The target is a bacterial VOC family protein.

Target sequence: MLGGAQPVAFLAITDVERAKAFYGDVLGLRLISDDPFALVFDLAGVSLRLQKLREFLPHSFTSLGWQVDDATAVIVALRARGVEFERYGFIEQDADGLWTAPGGTRVAWFKDPDGNLLSLTQHAAG

Starting minibinder sequence: SKKRREEEAREHKELVRLARRFFAFVKREAKRRGKKPSEVFEENYAYYLAILNHFIVALTREEFAAIRRSVLN

The predicted pose of the binder on its target:
Amino acid sequence: MLGGAQPVAFLAITDVERAKAFYGDVLGLRLISDDPFALVFDLAGVSLRLQKLREFLPHSFTSLGWQVDDATAVIVALRARGVEFERYGFIEQDADGLWTAPGGTRVAWFKDPDGNLLSLTQHAAG
Amino acid sequence: SKKRREEEAREHKELVRLARRFFAFVKREAKRRGKKPSEVFEENYAYYLAILNHFIVALTREEFAAIRRSVLN
């Protein structure tokens, strides 16, 4: 029943101008609206609602991720815009922060300004 | 199938290696920071789980516990 419905994604933020700069300028998402309760960005045709909270403690799990064709190119572009990619001491990550899964999928992690964990995934060529 | 079973066996070996690396990291960081291993574990467990999402197999609870004991003891 919901398989054909248009989804909406939600995250929390605590600083509107900081979030606008990150999601708009750094990540390149198009701002749809800025109402009293949320910023709304276009996320490849899905509405991403960034809910405006006074305070928020992010969870450590990945909150949102993008599937990309060339993770290295995206990482280079984002680092040029000030993004720092997460490094974990228990996996083997290359110089760009990419971890390669057994099936060849490549993953890198980064955070938004509120600490929401985000990811890039490049699937292995089939 | 034989191909699927071989892939699962290979991934299981990688899961064992990953779990051992994770607990070794927890032990090392706890010692370096003067913190309890449980505290470092809790700080990092969700990141470890995020990596597990990229495997087609899983460790059993018993296997995970045994690896934990082997490395942290």

All structures and effects on binding described here are computed predictions, not measurements.

The first round changes binder Ile51 to Phe and Phe55 to Trp, and the pair amounts to a predicted downgrade in binding. In the starting design, Ile51 on helix 2 sits against target Phe90, Ile91, Trp99 and Trp109, while Phe55, in the following loop, rests on target Trp99 and Pro102. With both enlarged, the binder cannot be placed reliably on the target. Crowding is a plausible cause, but neither mutation can be blamed individually. The starting design remains the baseline.

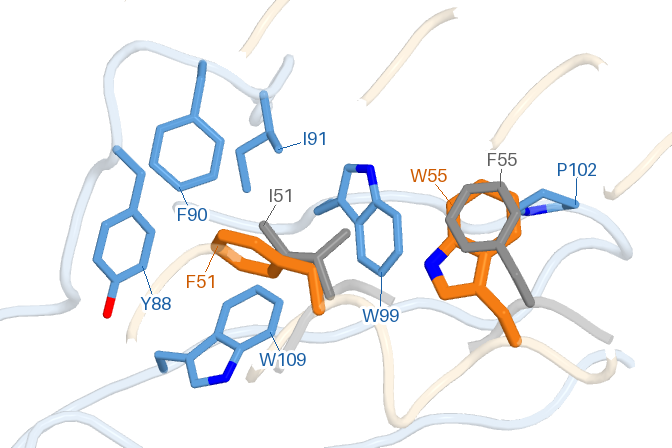
Binder Ile51 to Phe and Phe55 to Trp near target Phe90, Trp99, Pro102 and Trp109, with old side chains in gray, new ones in orange and target residues in blue. Dashes in these pictures mark polar contacts in a single prediction; the text counts only contacts that most of the models share.

Mutating binder Ala46 to Gly gives a gain in predicted affinity. The alanine, on helix 2, lies against target Ser60, whereas the glycine forms a backbone hydrogen bond to that serine. Removing the methyl group probably lets the main chain come close enough to make the bond. Gly46 joins the baseline.

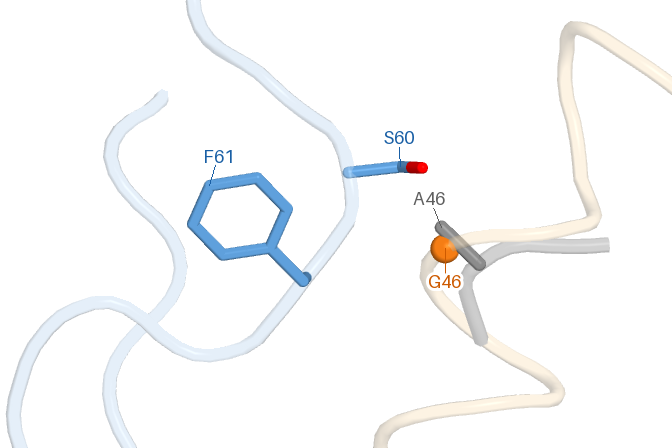
Binder Ala46 to Gly beside target Ser60 and Phe61.

With binder Leu18 changed to Ser, the modelled affinity falls sharply. Leu18, on helix 1, only grazes target Phe90 and Ile91, yet the serine variant has no dependable bound arrangement. So slight a contact does not explain the loss on its own. The leucine may help hold together the nonpolar surface that the binder presents, which a small polar side chain would do poorly.

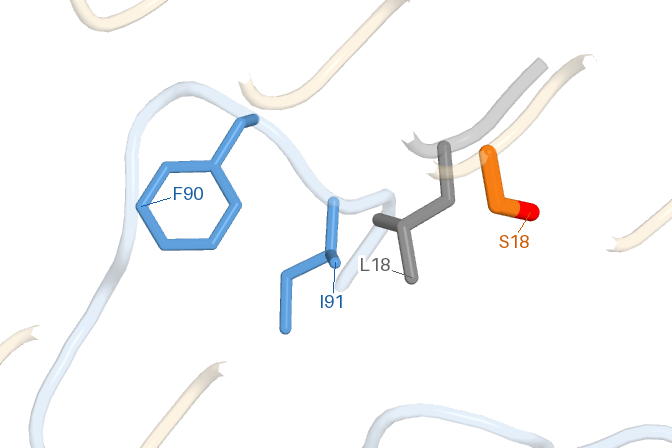
Binder Leu18 to Ser, overlaid on the baseline pose, with target Phe90 and Ile91.

Predicted affinity after mutation of binder Glu11 to Gln turns out essentially unchanged. Both side chains reach from helix 1 to target Pro102, suggesting that this contact does not need a negative charge. Elsewhere, a salt bridge between binder Arg17 and target Glu92 disappears at no evident cost. The baseline keeps Glu11.

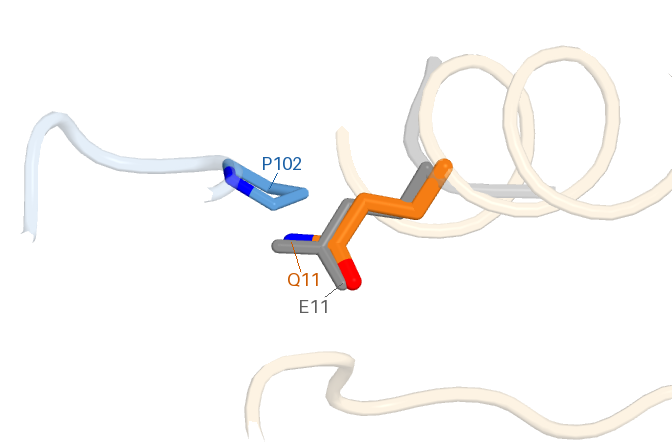
Binder Glu11 to Gln next to target Pro102.

Changing binder Glu11 to Asp together with Glu43 to Pro makes no appreciable difference to computed binding. The shorter Asp11 still meets target Pro102, and position 43 on helix 2 only brushes target Ser60 with either residue. Binder Arg10 gains contact with target Pro102, and binder Arg21 forms a hydrogen bond to the backbone of target Phe90. These additions bring no clear net benefit, and neither mutation is kept.

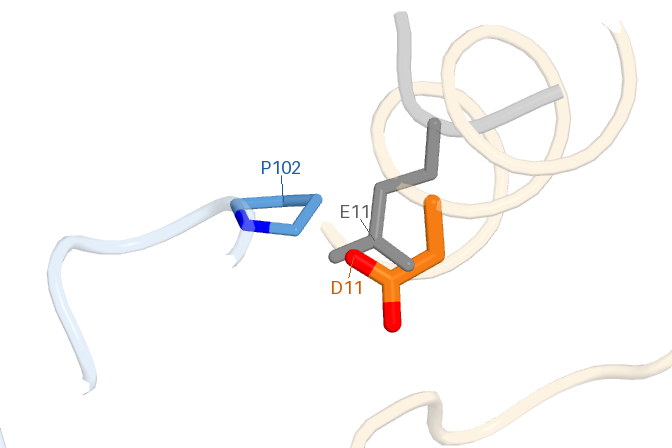
Binder Glu11 to Asp next to target Pro102.

Binder Ile51 to Val can be regarded as an upgrade to predicted binding. Although one carbon smaller, valine retains the contacts with target Phe90, Ile91, Trp99 and Trp109, and binder Tyr47 now also lies against target Phe90. The shorter branched side chain may let helix 2 settle more snugly on this largely aromatic surface. Val51 is carried forward alongside Gly46.

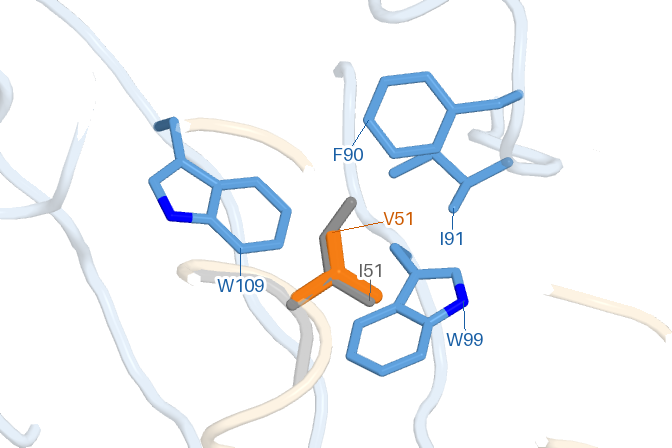
Binder Ile51 to Val among target Phe90, Ile91, Trp99 and Trp109.

The variant with binder Val51 changed to Met shows a large loss of predicted affinity. Valine nestles among target Phe90, Ile91, Trp99 and Trp109, but with methionine the binder's placement becomes uncertain. Since methionine is also hydrophobic, the likely problem is shape: the site appears to suit a compact, branched side chain better than a long one. Val51 stays.

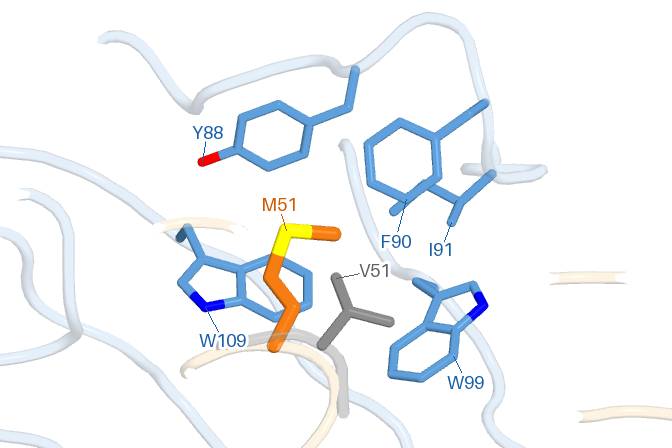
Binder Val51 to Met with target Tyr88, Phe90, Ile91, Trp99 and Trp109.

When binder Glu11 is mutated to Lys, the expected affinity for the target drops. Glutamate rests on target Pro102, whereas lysine makes no lasting contact with the target. Because glutamine and aspartate both preserve that contact, lysine's positive charge or its longer, more flexible chain may be responsible. The mutation is not adopted.

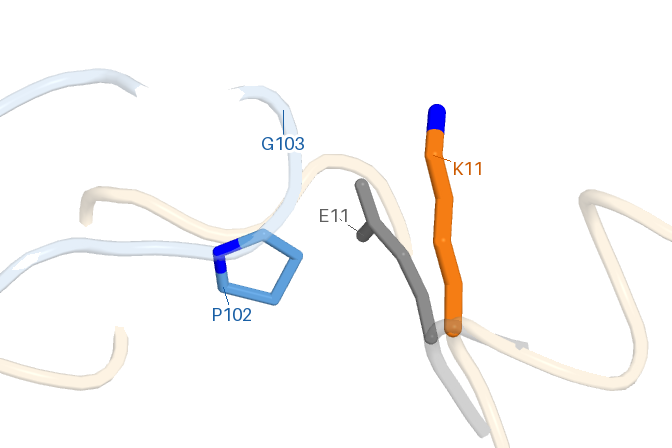
Binder Glu11 to Lys near target Pro102 and Gly103.

Computed affinity following binder Phe22 to Val is far lower. This helix 1 position touches target Phe90 both before and after, so the contact partners alone do not account for the result. A phenyl ring offers a broader surface than valine to an aromatic neighbor, and it may also support the packing between the binder's helices. The baseline retains Phe22.

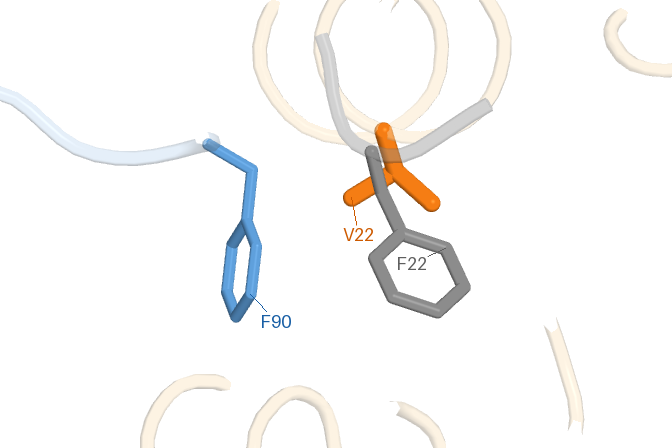
Binder Phe22 to Val beside target Phe90.

Mutating binder Phe55 to Gly makes predicted binding weaker. The phenylalanine covers target Trp99 and Pro102, and glycine, lacking a side chain, keeps no stable hold on either. Binder Ala50 also loses its contact with target Trp109, which suggests that the ring helps seat the neighboring part of helix 2. Phe55 is kept.

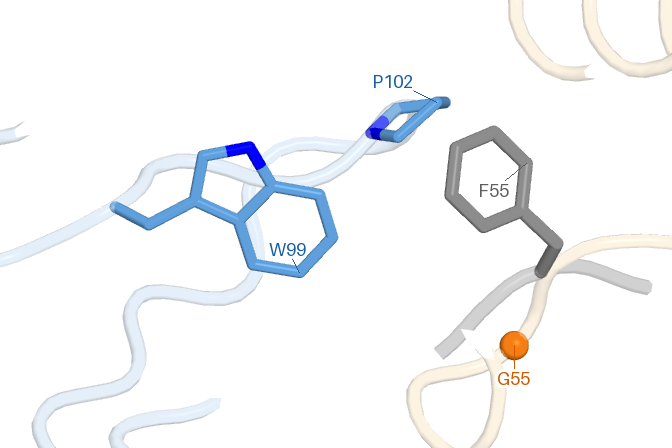
Binder Phe55 to Gly with target Trp99 and Pro102.

Binder Arg21 to Lys is best viewed as neutral for modelled binding. The arginine, on helix 1, forms a salt bridge with target Glu92, while the lysine only skims target Phe90 and Glu92. That salt bridge therefore seems to contribute little, as is common for ion pairs that compete with water. The baseline is unchanged.

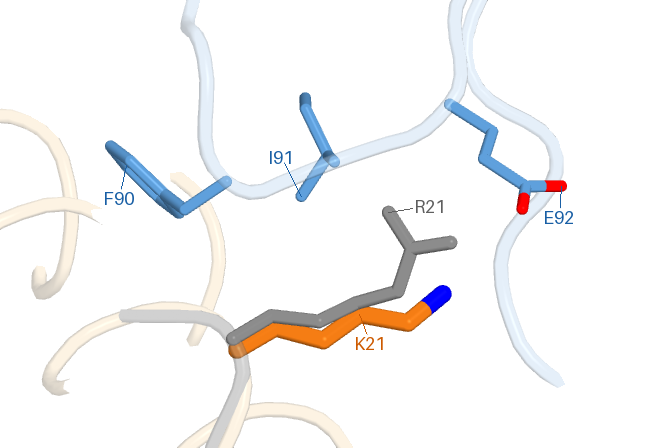
Binder Arg21 to Lys near target Phe90, Ile91 and Glu92.

Changing binder Phe55 to Tyr leaves predicted affinity on a par with the baseline. Tyrosine lies on target Trp99 and Pro102 just as phenylalanine does. Taken with the glycine result, this suggests that the ring supplies the useful contact and that an added hydroxyl is tolerated without helping. Phenylalanine remains in place.

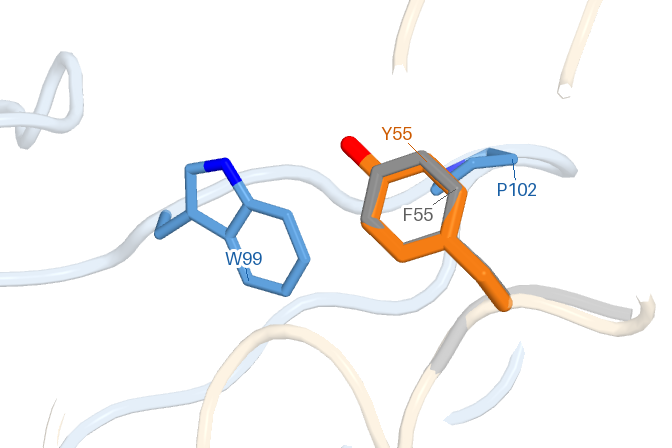
Binder Phe55 to Tyr with target Trp99 and Pro102.

With binder Ala50 mutated to Phe, computed affinity falls steeply. The alanine, on helix 2, fits against target Trp109, whereas the phenyl ring contacts target Phe61, Thr62 and Leu117 instead. Binder Leu18 gains contact with target Phe90, but the backbone hydrogen bond from binder Gly46 to target Ser60 is lost. The bulky ring probably displaces helix 2, at a cost that the new contacts do not repay. Ala50 stays.

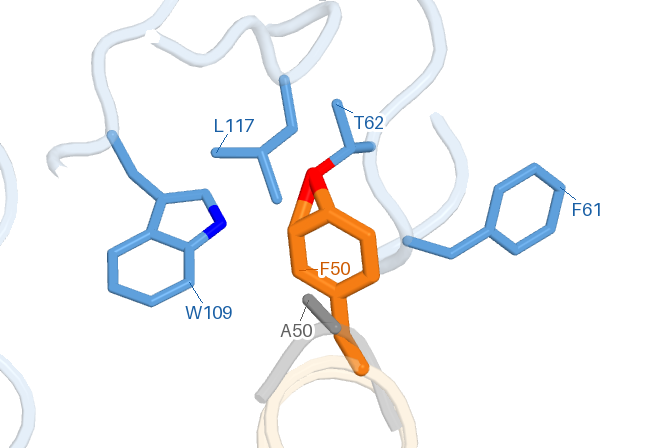
Binder Ala50 to Phe among target Phe61, Thr62, Trp109 and Leu117.

The next round combines binder Glu11 to Gln with Leu52 to Ala, and predicted affinity turns out much higher. Gln11 touches target Pro102 as glutamate does, and position 52 on helix 2 has no persistent target contact with either side chain, so the contacts leave the gain unexplained. Gln11 alone is neutral on an earlier baseline, which hints at an indirect effect involving Ala52, perhaps on how the binder's helices fit together. Ala52 is not tested alone, however, so the gain belongs to the pair. Both mutations enter the baseline.

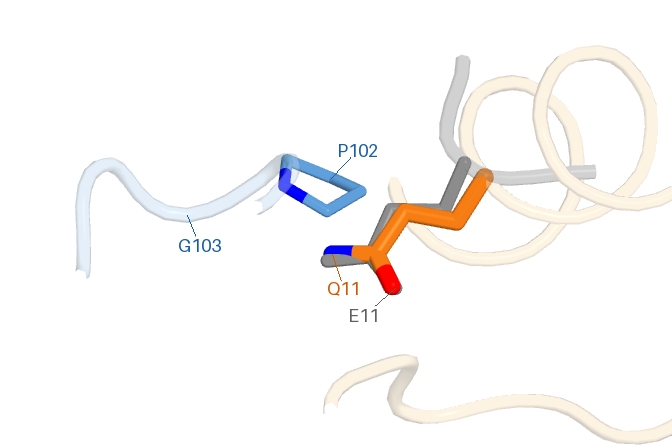
Binder Glu11 to Gln near target Pro102 and Gly103.

Binder Ala50 to Ser counts as a downgrade in expected binding. Serine keeps the contact with target Trp109 and adds hydrogen bonds to target Thr62, including its backbone, while binder Tyr47 stops packing against target Lys111. The new bonds may not offset the cost of removing a hydroxyl from water and disturbing the nearby packing. The baseline keeps alanine.

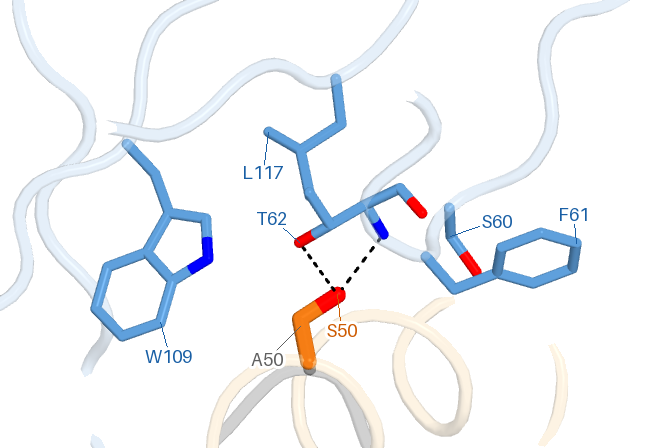
Binder Ala50 to Ser with target Ser60, Phe61, Thr62, Trp109 and Leu117.

Combining binder Phe22 to Asn with His54 to Phe produces a large predicted loss of affinity. In the baseline, Phe22 meets target Phe90, and His54 on helix 2 lies against target Trp99 and Val107. The double mutant yields no trustworthy pose. Losing the ring at position 22 would fit the earlier valine result, but the effects of these two mutations cannot be separated. Neither is retained.

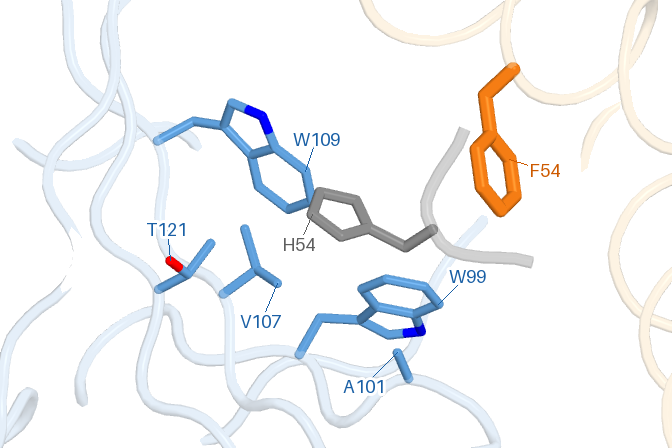
Binder His54 to Phe, overlaid on the baseline pose, with target Trp99, Ala101, Val107, Trp109 and Thr121.

When binder Leu18 is changed to Val, modelled affinity declines. In the current baseline the leucine sits directly against target Phe90, whereas valine makes only glancing contact with Phe90 and Ile91. Valine preserves the nonpolar character but seems to lack the reach, and it is not adopted.

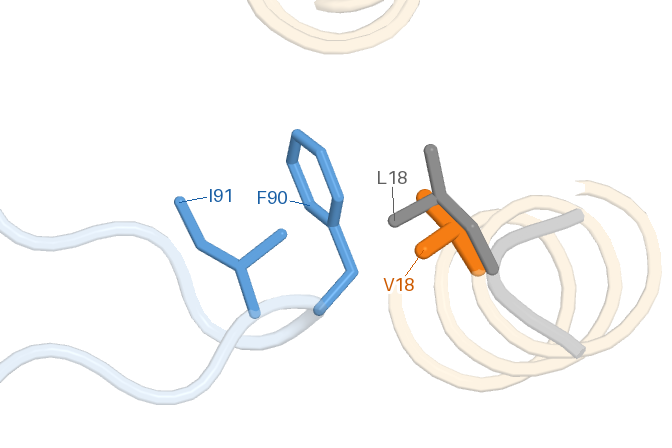
Binder Leu18 to Val beside target Phe90 and Ile91.

Predicted affinity after binder Leu18 to Glu is much lower. Unlike leucine, glutamate hardly engages target Phe90, and it only brushes target Ile91. Binder Arg21 also loses its packing against Phe90. A charged group is probably ill suited to this nonpolar patch, in keeping with the large penalty for serine and the milder one for valine. Leu18 is retained.

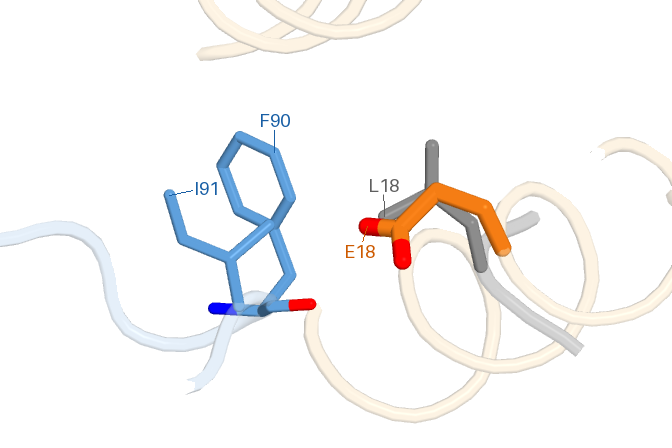
Binder Leu18 to Glu beside target Phe90 and Ile91.

The best design overall carries Glu11 to Gln, Ala46 to Gly, Ile51 to Val and Leu52 to Ala. It is predicted to bind far better than the starting design, and its interface is modelled with confidence.

Final sequence: SKKRREEEARQHKELVRLARRFFAFVKREAKRRGKKPSEVFEENYGYYLAVANHFIVALTREEFAAIRRSVLN

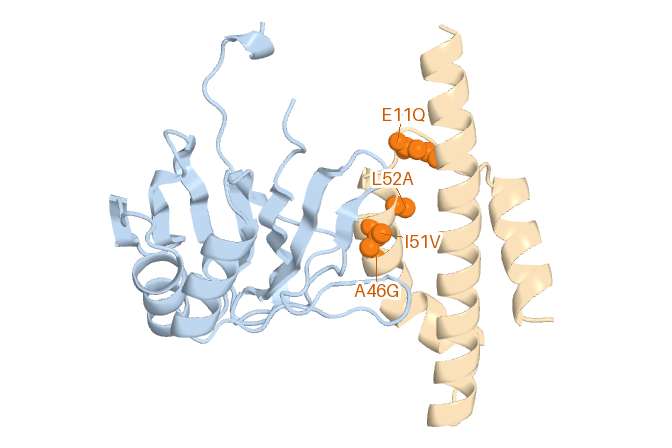
The whole final complex, with the target in pale blue, the binder in pale orange and the side chains that differ from the start as orange spheres.

The predictions favor a binder that covers target Phe90, Ile91, Trp99 and Trp109 with closely fitted, mostly nonpolar side chains. Binder Leu18, Arg21, Phe22 and Phe25 from helix 1 gather around target Phe90, together with binder Tyr47, Tyr48 and Val51 from helix 2. Among the residues tried, leucine is preferred at 18 and phenylalanine at 22, while lysine can replace arginine at 21. Tyr47 also spans target Ser60, Tyr88, Lys111 and Leu117 and hydrogen bonds to Lys111, although, like Phe25 and Tyr48, it is never varied.

Elsewhere on helix 2, small residues are favored: glycine at 46 for a backbone hydrogen bond to target Ser60, alanine at 50 against target Trp109, and valine at 51. Binder His54 covers target Trp99 and Val107, and either phenylalanine or tyrosine at 55 covers target Trp99 and Pro102. Binder Glu14 and position 11 also meet Pro102. The latter accepts an acid or glutamine, and the best design pairs Gln11 with alanine at the noncontacting position 52.

The predictions argue against shorter or polar residues at binder position 18, loss of the ring at 22 or 55, a bulky or polar side chain at 50, a long one at 51, and lysine at 11. On this surface, extra contacts or hydrogen bonds appear to be worth less than preserving the close fit around the target's aromatic residues.